Substitutions in a minibinder against a bacterial VapC toxin

The target is a bacterial VapC family toxin from a type II toxin-antitoxin system.

Target sequence: MKDRVLIDTDIVLLIQRGNVIATNYALDYIATFDRLSFTELTWYEIVRGYRISGVYQQLDTFESFCQNCDILSLDRKSLDCAANIYADLRKCGELIGEVDILIAGIAIANGMGVATGNVKHFARINGLHVENWAL

Starting binder sequence: MEKESREEVESLLREVYERMAKYLSEEQAEKIFEAAEDLMDEVFEAGMSPKDIAKSLMLFFLTFIPDSDLRKEIKKIFSKLLEEIEKE

Co-folded model of the target and the binder:
Amino acid sequence: MKDRVLIDTDIVLLIQRGNVIATNYALDYIATFDRLSFTELTWYEIVRGYRISGVYQQLDTFESFCQNCDILSLDRKSLDCAANIYADLRKCGELIGEVDILIAGIAIANGMGVATGNVKHFARINGLHVENWAL
Amino acid sequence: MEKESREEVESLLREVYERMAKYLSEEQAEKIFEAAEDLMDEVFEAGMSPKDIAKSLMLFFLTFIPDSDLRKEIKKIFSKLLEEIEKE
Repeated sequence: MKDRVLIDTDIVLLIQRGNVIATNYALDYIATFDRLSFTELTWYEIVRGYRISGVYQQLDTFESFCQNCDILSLDRKSLDCAANIYADLRKCGELIGEVDILIAGIAIANGMGVATGNVKHFARINGLHVENWAL
Repeated sequence: MEKESREEVESLLREVYERMAKYLSEEQAEKIFEAAEDLMDEVFEAGMSPKDIAKSLMLFFLTFIPDSDLRKEIKKIFSKLLEEIEKE
């Protein structure tokens, strides 16, 4: 049975460029779930990058892509999950980046995994399903 | 060989455009198609195989098209092309 996943920022960018490996995973995913999913944090990271670069045509294309995606919000349930993740990782001395913890919190709060090219970071989180869509 | 493969993909895109016109306004279809052409130019410049190009375009259309019936038609069109590429 296939799991629902949130795709990480690096995976969204690979898809935008037509990357073969990420494309194959995404096609297989939408064959089952119809739509890709990511977070408002990923939206923010991509949009701020386009605004720094001044590539406004690419920003318009990205916003059109977003119209058919499920973009999940950072709500209190997600923050509660993220806070628990933070505490667990800090106690073990395995802390990862704050944005990654928040994304993982959203994933767990919604019963989802994470698709990423940075498996090492997300793999530290107990109970989180992680897929590598970059390999 | 590459020129022939590009012509096959472009013929497919014309078929996709005609199907989009049944579900979308002309303005909507043209906007999607223009973005698809930009992706097509990029993936051809990268030297991707016709199969991989078709997959990238399939994903593009399936993520940009909101109408579920149109997405089903698009999926059929690209699946047929991918089967034909596999036979060659």

All structures and changes in binding described here come from computation, not from measurement.

The starting binder is our first template, the best design so far, on which substitutions are made. What does Asp52Glu+Pro66Glu do to it?

Result: This design is predicted to bind far worse. In the template, Asp52 on the third helix rests against target Val20, and Pro66, in the following loop, grazes target Asn68. Glutamate lengthens the first side chain and frees a backbone that proline restrains. The variant cannot be placed reliably on the target, so its contacts are unknown.

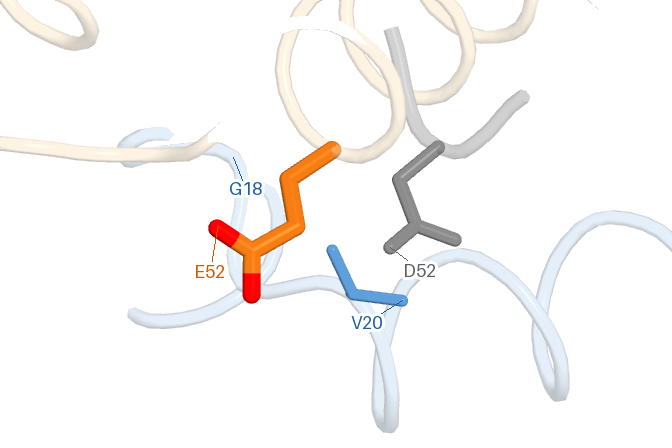
Asp52Glu near target Gly18 and Val20, with the old side chain gray, the new one orange and target residues blue. Only one of the repeated predictions is pictured each time, with dashes for its possible hydrogen bonds; the description keeps to bonds found in a majority of the models.

What happens with Ile65Leu+Pro66Gln, both in that loop?

Result: The pair is predicted to diminish binding. Both original residues only brush target Asn68, and the new binding mode is uncertain. Such light contacts explain little, though the loop's shape may matter.

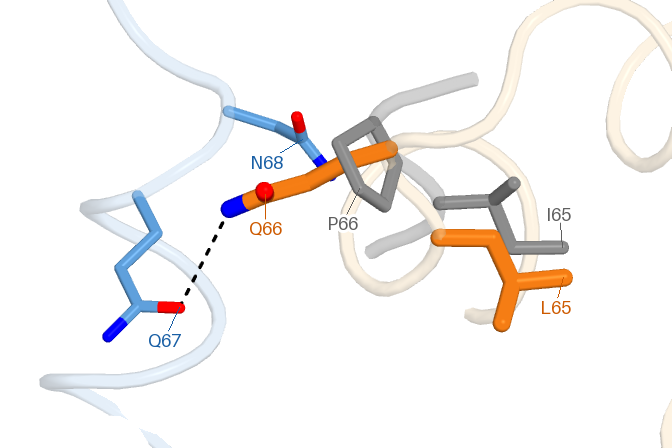
Ile65Leu+Pro66Gln beside target Gln67 and Asn68.

How does Asp52Glu+Leu59Met fare?

Result: It is expected to be a much weaker binder. Leu59, on the third helix, nestles among target Ile15, Thr23, Ala26 and Leu27. Methionine is also hydrophobic, but its longer, flexible chain may fill this patch less neatly. No dependable complex emerges, and Asp52Glu could equally be responsible.

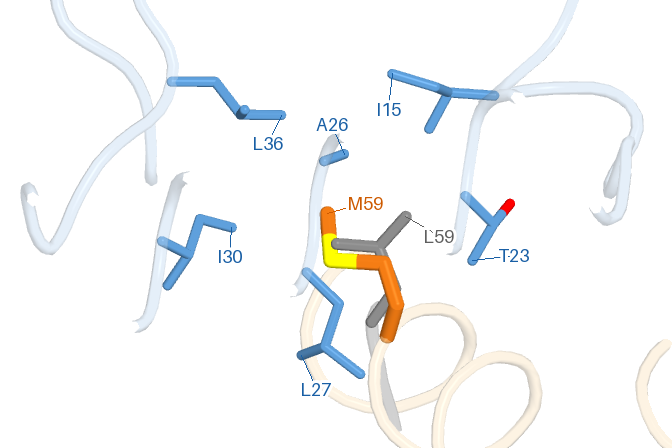
Leu59Met among target Ile15, Thr23, Ala26, Leu27, Ile30 and Leu36.

What about Asp52Trp+Met58Ile?

Result: This is a far poorer predicted binder, with no trustworthy placement. A bulky ring replaces the small aspartate beside target Val20, while a branched side chain replaces the methionine lying against target Leu27. Either could disturb the seating of the third helix.

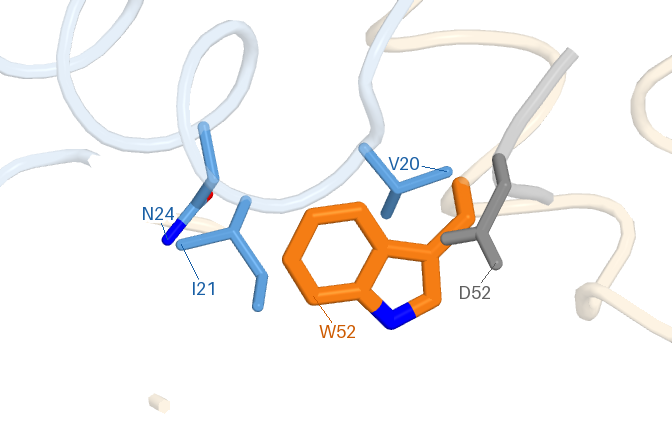
Asp52Trp near target Val20, Ile21 and Asn24.

What should we expect from Val43Trp+Ile65Ser?

Result: The design is predicted to bind worse. Val43, on the second helix, just reaches target Gly18, and Ile65 just reaches target Asn68. Tryptophan may be too large for the first site, or serine may deprive the loop of hydrophobic support, but the new arrangement is too uncertain to tell.

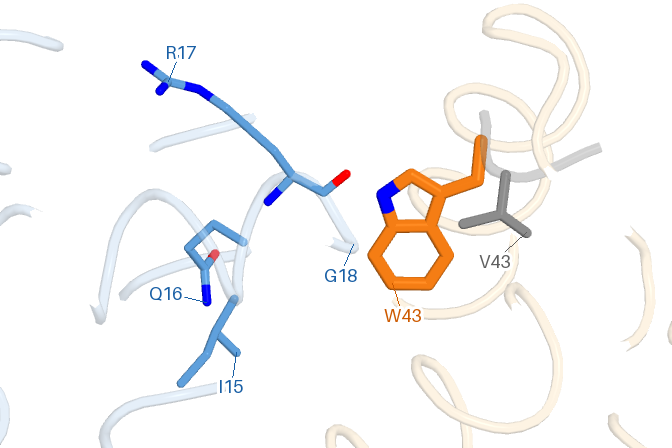
Val43Trp facing target Ile15, Gln16, Arg17 and Gly18.

Where does Leu62Tyr+Phe64Lys take us?

Result: These substitutions are predicted to diminish binding sharply. At the end of the template's third helix, Leu62 meets target Ile30, and Phe64 lies across target Thr61, Ser64 and Phe65. The design puts a larger ring at one contact and a charge at the other, and its position on the target becomes unclear.

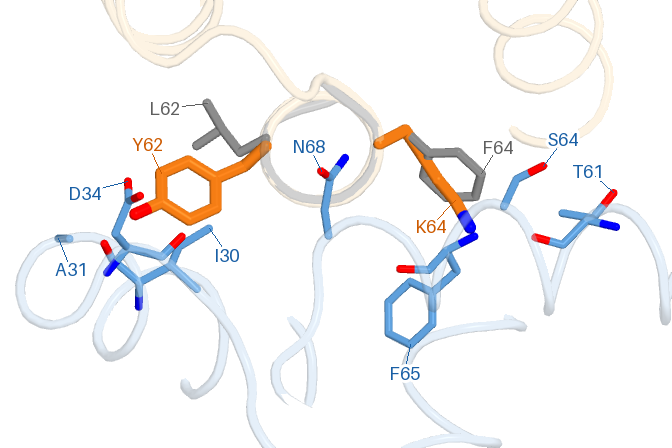
Leu62Tyr+Phe64Lys, laid onto the template's pose, near target Ile30, Thr61, Ser64 and Phe65.

And if the pairing is Leu62Tyr+Thr63Gln?

Result: Again we get a far poorer predicted binder, without a reliable complex. Thr63 sits against target Phe65 while its backbone hydrogen-bonds to target Asn68, and the longer glutamine may not fit there. Tyrosine at 62 is common to this design and the previous one, which makes it suspect without isolating it.

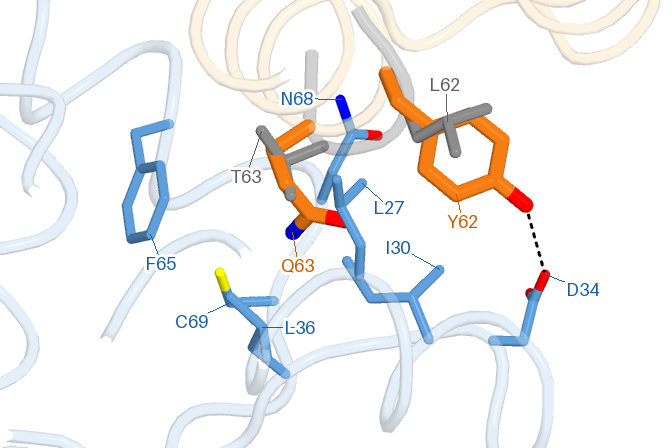
Leu62Tyr+Thr63Gln near target Ile30, Leu36, Phe65 and Asn68.

What follows from Met58Ile+Leu59Ile?

Result: The design is expected to be a much weaker binder. Both original residues touch target Leu27, and Leu59 also covers target Ile15, Thr23 and Ala26. Isoleucine branches closer to the backbone, which changes its shape and suits a helix less well. Hydrophobicity alone seems insufficient, though no credible placement is available to show why.

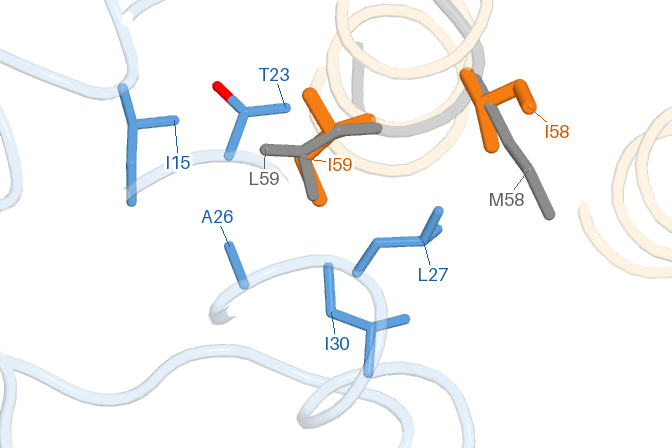
Met58Ile+Leu59Ile opposite target Ile15, Thr23, Ala26, Leu27 and Ile30.

How does the binder respond to Ser56Leu+Leu59Trp?

Result: It is predicted to bind far worse. Ser56 hydrogen-bonds to the backbone of target Gly18, which a leucine side chain cannot do, and tryptophan may overfill the hydrophobic patch that holds Leu59. Both explanations are inferences, since the variant settles into no convincing position.

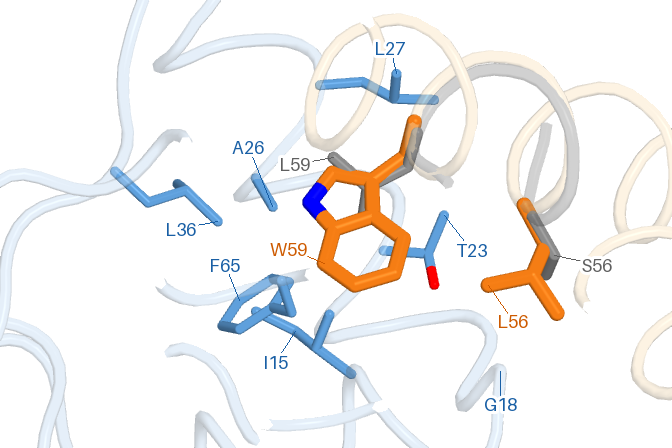
Ser56Leu+Leu59Trp, laid onto the template's pose, near target Ile15, Gly18, Thr23, Ala26 and Leu27.

What is the effect of Lys55Arg+Ile65Leu?

Result: The pair is predicted to diminish binding. Lys55, on the third helix, hydrogen-bonds to target Asn24 and leans on target Leu27. Arginine keeps the charge but has a broader tip, and its contacts cannot be established. Ile65Leu also appeared in an earlier design that lost ground, so arginine need not be the cause.

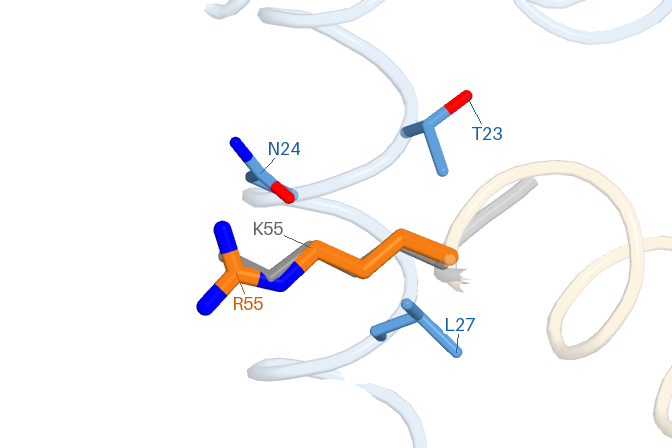
Lys55Arg beside target Thr23, Asn24 and Leu27.

What of Lys55Asp+Ile65Ala?

Result: This one is expected to be a much weaker binder. Aspartate reverses the charge and lacks lysine's reach toward target Asn24 and Leu27, while alanine trims the loop residue near target Asn68. The complex is again unresolved, and the two effects cannot be separated.

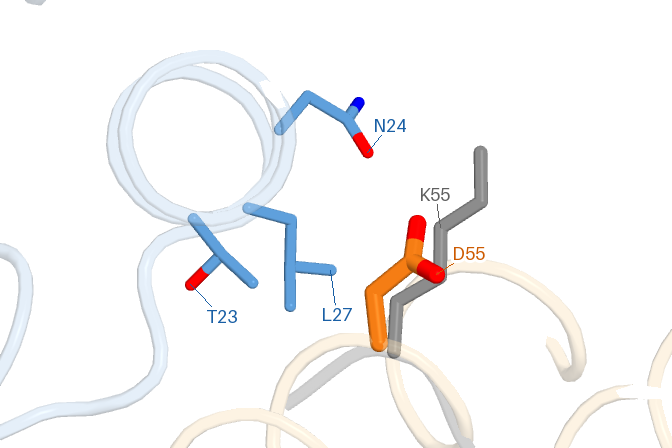
Lys55Asp, laid onto the template's pose, near target Thr23, Asn24 and Leu27.

What does Met58Lys+Phe64Gln bring?

Result: It is predicted to boost binding greatly, and it becomes the template. Lys58 keeps methionine's contact with target Leu27, plausibly through the hydrocarbon stretch of its side chain. Gln64 trades phenylalanine's packing against target Thr61, Ser64 and Phe65 for a hydrogen bond to the backbone of that Thr61. Elsewhere, binder Ser56 now nestles against target Gly18, and binder Leu62 loses contact with target Ile30.

A neutral amide may suit this partly polar site, whereas the earlier lysine at 64 brought a charge and came with Leu62Tyr. Still, neither of the present substitutions is tested alone, so they share the credit.

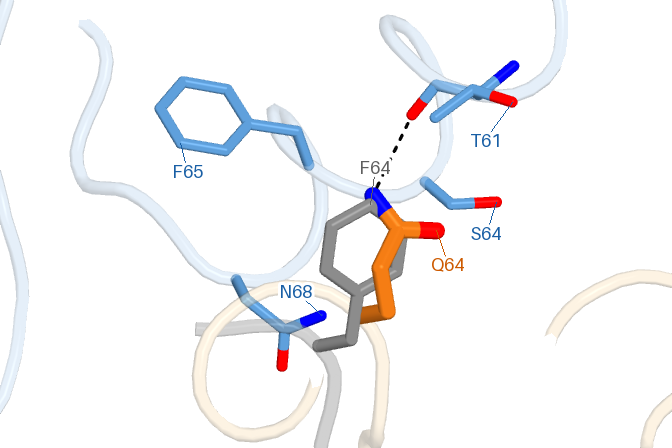
Phe64Gln beside target Thr61, Ser64, Phe65 and Asn68.

On this template, how does Leu39Met+Leu59Phe perform?

Result: It is a far poorer predicted binder, with no dependable placement. Leu39, on the second helix, only skims target Gln16, Arg17 and Gly18, whereas Leu59 fills the patch around target Ile15. Designs with methionine, isoleucine, tryptophan and phenylalanine at 59 have all fallen far behind. Each carries a second substitution, but together they suggest a site that fits leucine closely.

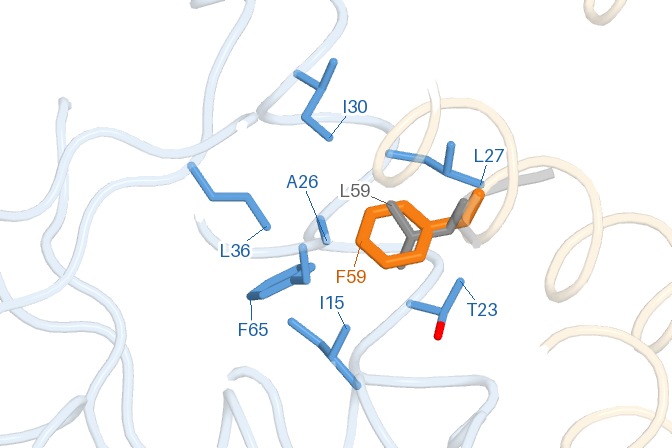
Leu59Phe among target Ile15, Thr23, Ala26, Leu27 and Phe65.

What comes of Ala35Thr+Lys55Met?

Result: The design is predicted to bind much worse. Thr35, on the second helix, keeps alanine's faint contact with target Thr61 and adds one with target Gln57. Met55 lies against target Asn24 and Leu27 but gives up lysine's charge and its hydrogen bond to that asparagine. Binder Ser56 also loses its packing against target Gly18. Nonpolar contact at 55 may be an inadequate replacement, although Thr35 could contribute.

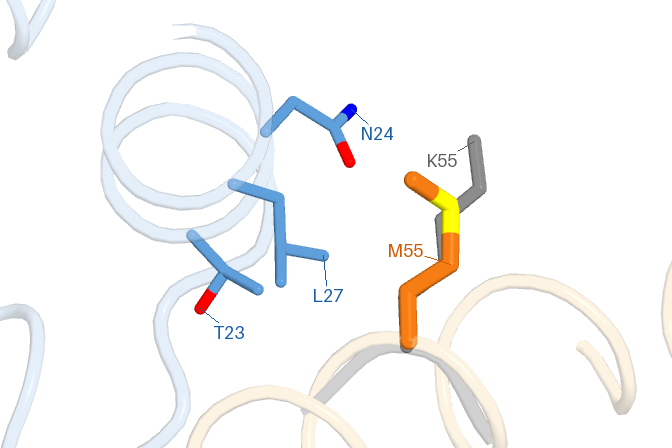
Lys55Met beside target Thr23, Asn24 and Leu27.

How about Val43Leu+Pro66Gly?

Result: This design is expected to be a stronger binder and becomes the template, keeping Lys58 and Gln64. Valine at 43 only grazed target Arg17 and Gly18, while leucine settles against that glycine. Gly66 replaces proline's light touch on target Asn68 with a hydrogen bond from its own backbone. Binder Gln64 gains a backbone hydrogen bond to the same asparagine. On the fourth helix, Arg71 forms a salt bridge with target Asp34, as in the starting design, and hydrogen-bonds to its backbone.

Leucine perhaps supplies reach without tryptophan's bulk. Glycine has a backbone NH that proline lacks, but so do the glutamate and glutamine tried earlier, so its extra flexibility may be what counts. The gain belongs to the pair.

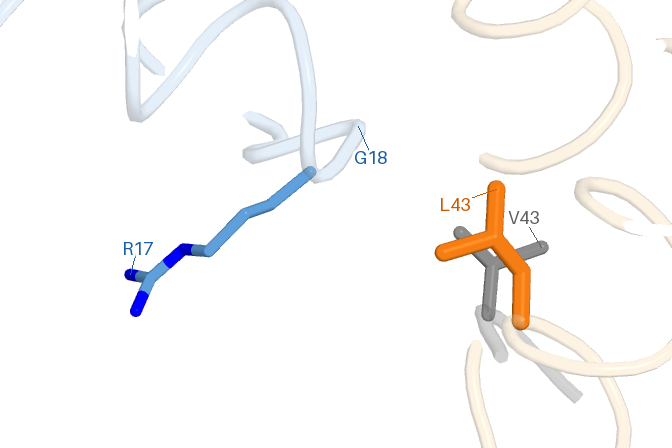
Val43Leu facing target Arg17 and Gly18.

What does Glu18Gly+Met48Gln do?

Result: Predicted binding is essentially unchanged, and the template stays. Binder position 18, on the first helix, has no lasting target contact with either residue. In the loop before the third helix, Gln48 keeps methionine's contact with target Val20 and adds a hydrogen bond to the backbone of target Gly18. That bond may merely replace one to water, or glycine's cost to the helix may offset it.

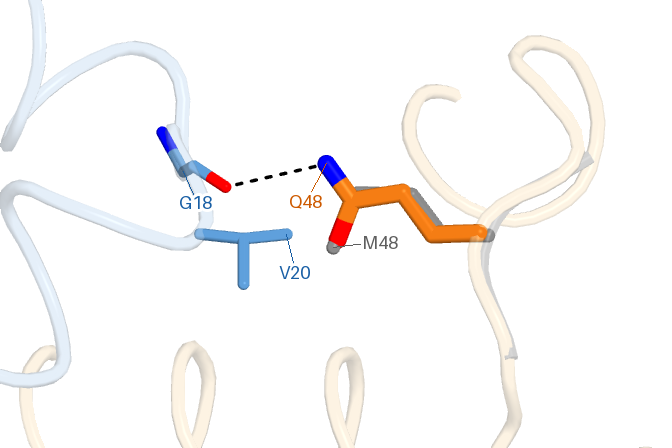
Met48Gln beside target Gly18 and Val20.

What happens with Glu8Thr+Leu57Ile?

Result: The design is predicted to bind about as well as the template, which is retained. Neither position 8 on the first helix nor 57 on the third touches the target steadily, before or after. Binder Asp38 gains a hydrogen bond to target Gln57, with no evident benefit.

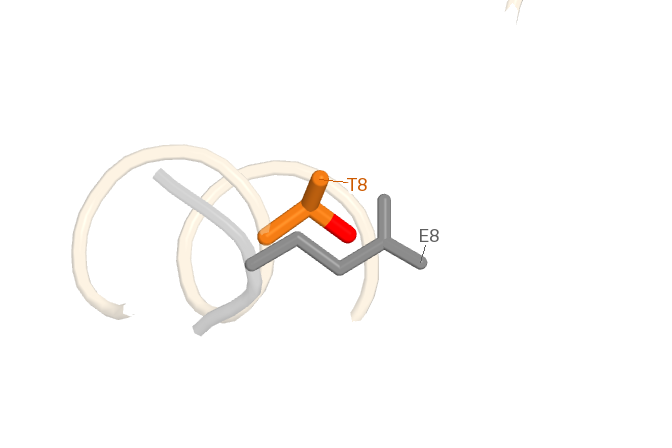
Glu8Thr, with no target residue close enough to be drawn.

And what is the effect of Leu43Met+Lys55Glu?

Result: The pair is predicted to diminish binding severely. Met43 only skims target Gly18, where leucine sat firmly, and binder Met48 loses contact with target Val20. Glu55 still lies against target Leu27, the one contact Lys55 makes in this template, so a lost hydrogen bond at 55 is not the explanation. Looser packing or the reversed charge may be. Every design that removes the positive charge at 55 drops steeply, while the arginine design drops less.

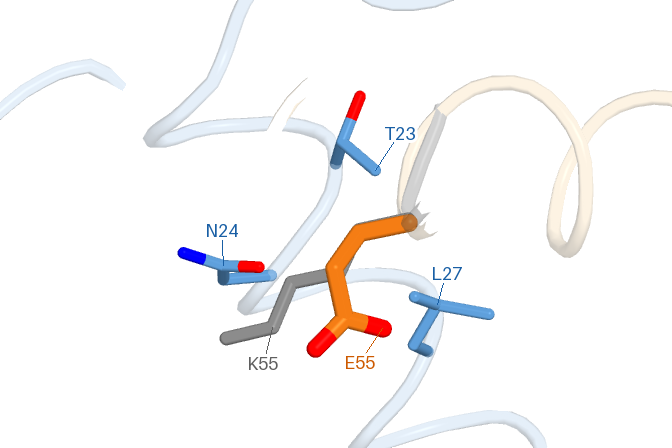
Lys55Glu beside target Thr23, Asn24 and Leu27.

The best design overall is therefore Val43Leu+Met58Lys+Phe64Gln+Pro66Gly. It is predicted to bind far better than the starting design, and its interface is modelled with confidence.

Final binder sequence: MEKESREEVESLLREVYERMAKYLSEEQAEKIFEAAEDLMDELFEAGMSPKDIAKSLKLFFLTQIGDSDLRKEIKKIFSKLLEEIEKE

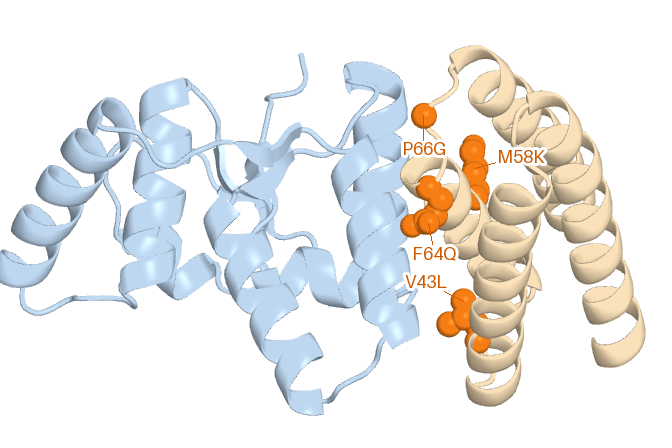
The whole final complex, with the target pale blue, the binder pale orange and side chains that differ from the start as orange spheres.

So what does this target want from a binder? Since substitutions always came in pairs, preferences at single positions remain inferences. The predictions favor a third helix anchored by Leu59 against target Ile15, Thr23, Ala26 and Leu27, with long, positively charged lysines at 55 and 58 along that Leu27. At one end, they favor Leu43 and a small, hydrogen-bonding Ser56 at target Gly18, with Asp52 and either methionine or glutamine at 48 against target Val20.

At the other end, they favor a compact Thr63 against target Phe65, a neutral, polar Gln64 bonding to the backbone of target Thr61, and a flexible Gly66, with the backbones of all three bonding to target Asn68. Salt bridges from binder Lys31 to target Asp60 and from binder Arg71 to target Asp34 complete the modelled interface, though neither binder position was varied.

The predictions argue against replacing Leu59, removing the positive charge at 55, enlarging Asp52, Ser56 or Thr63, putting aromatic rings at 43 or 62, using isoleucine at 58, or altering Ile65, despite its light contact.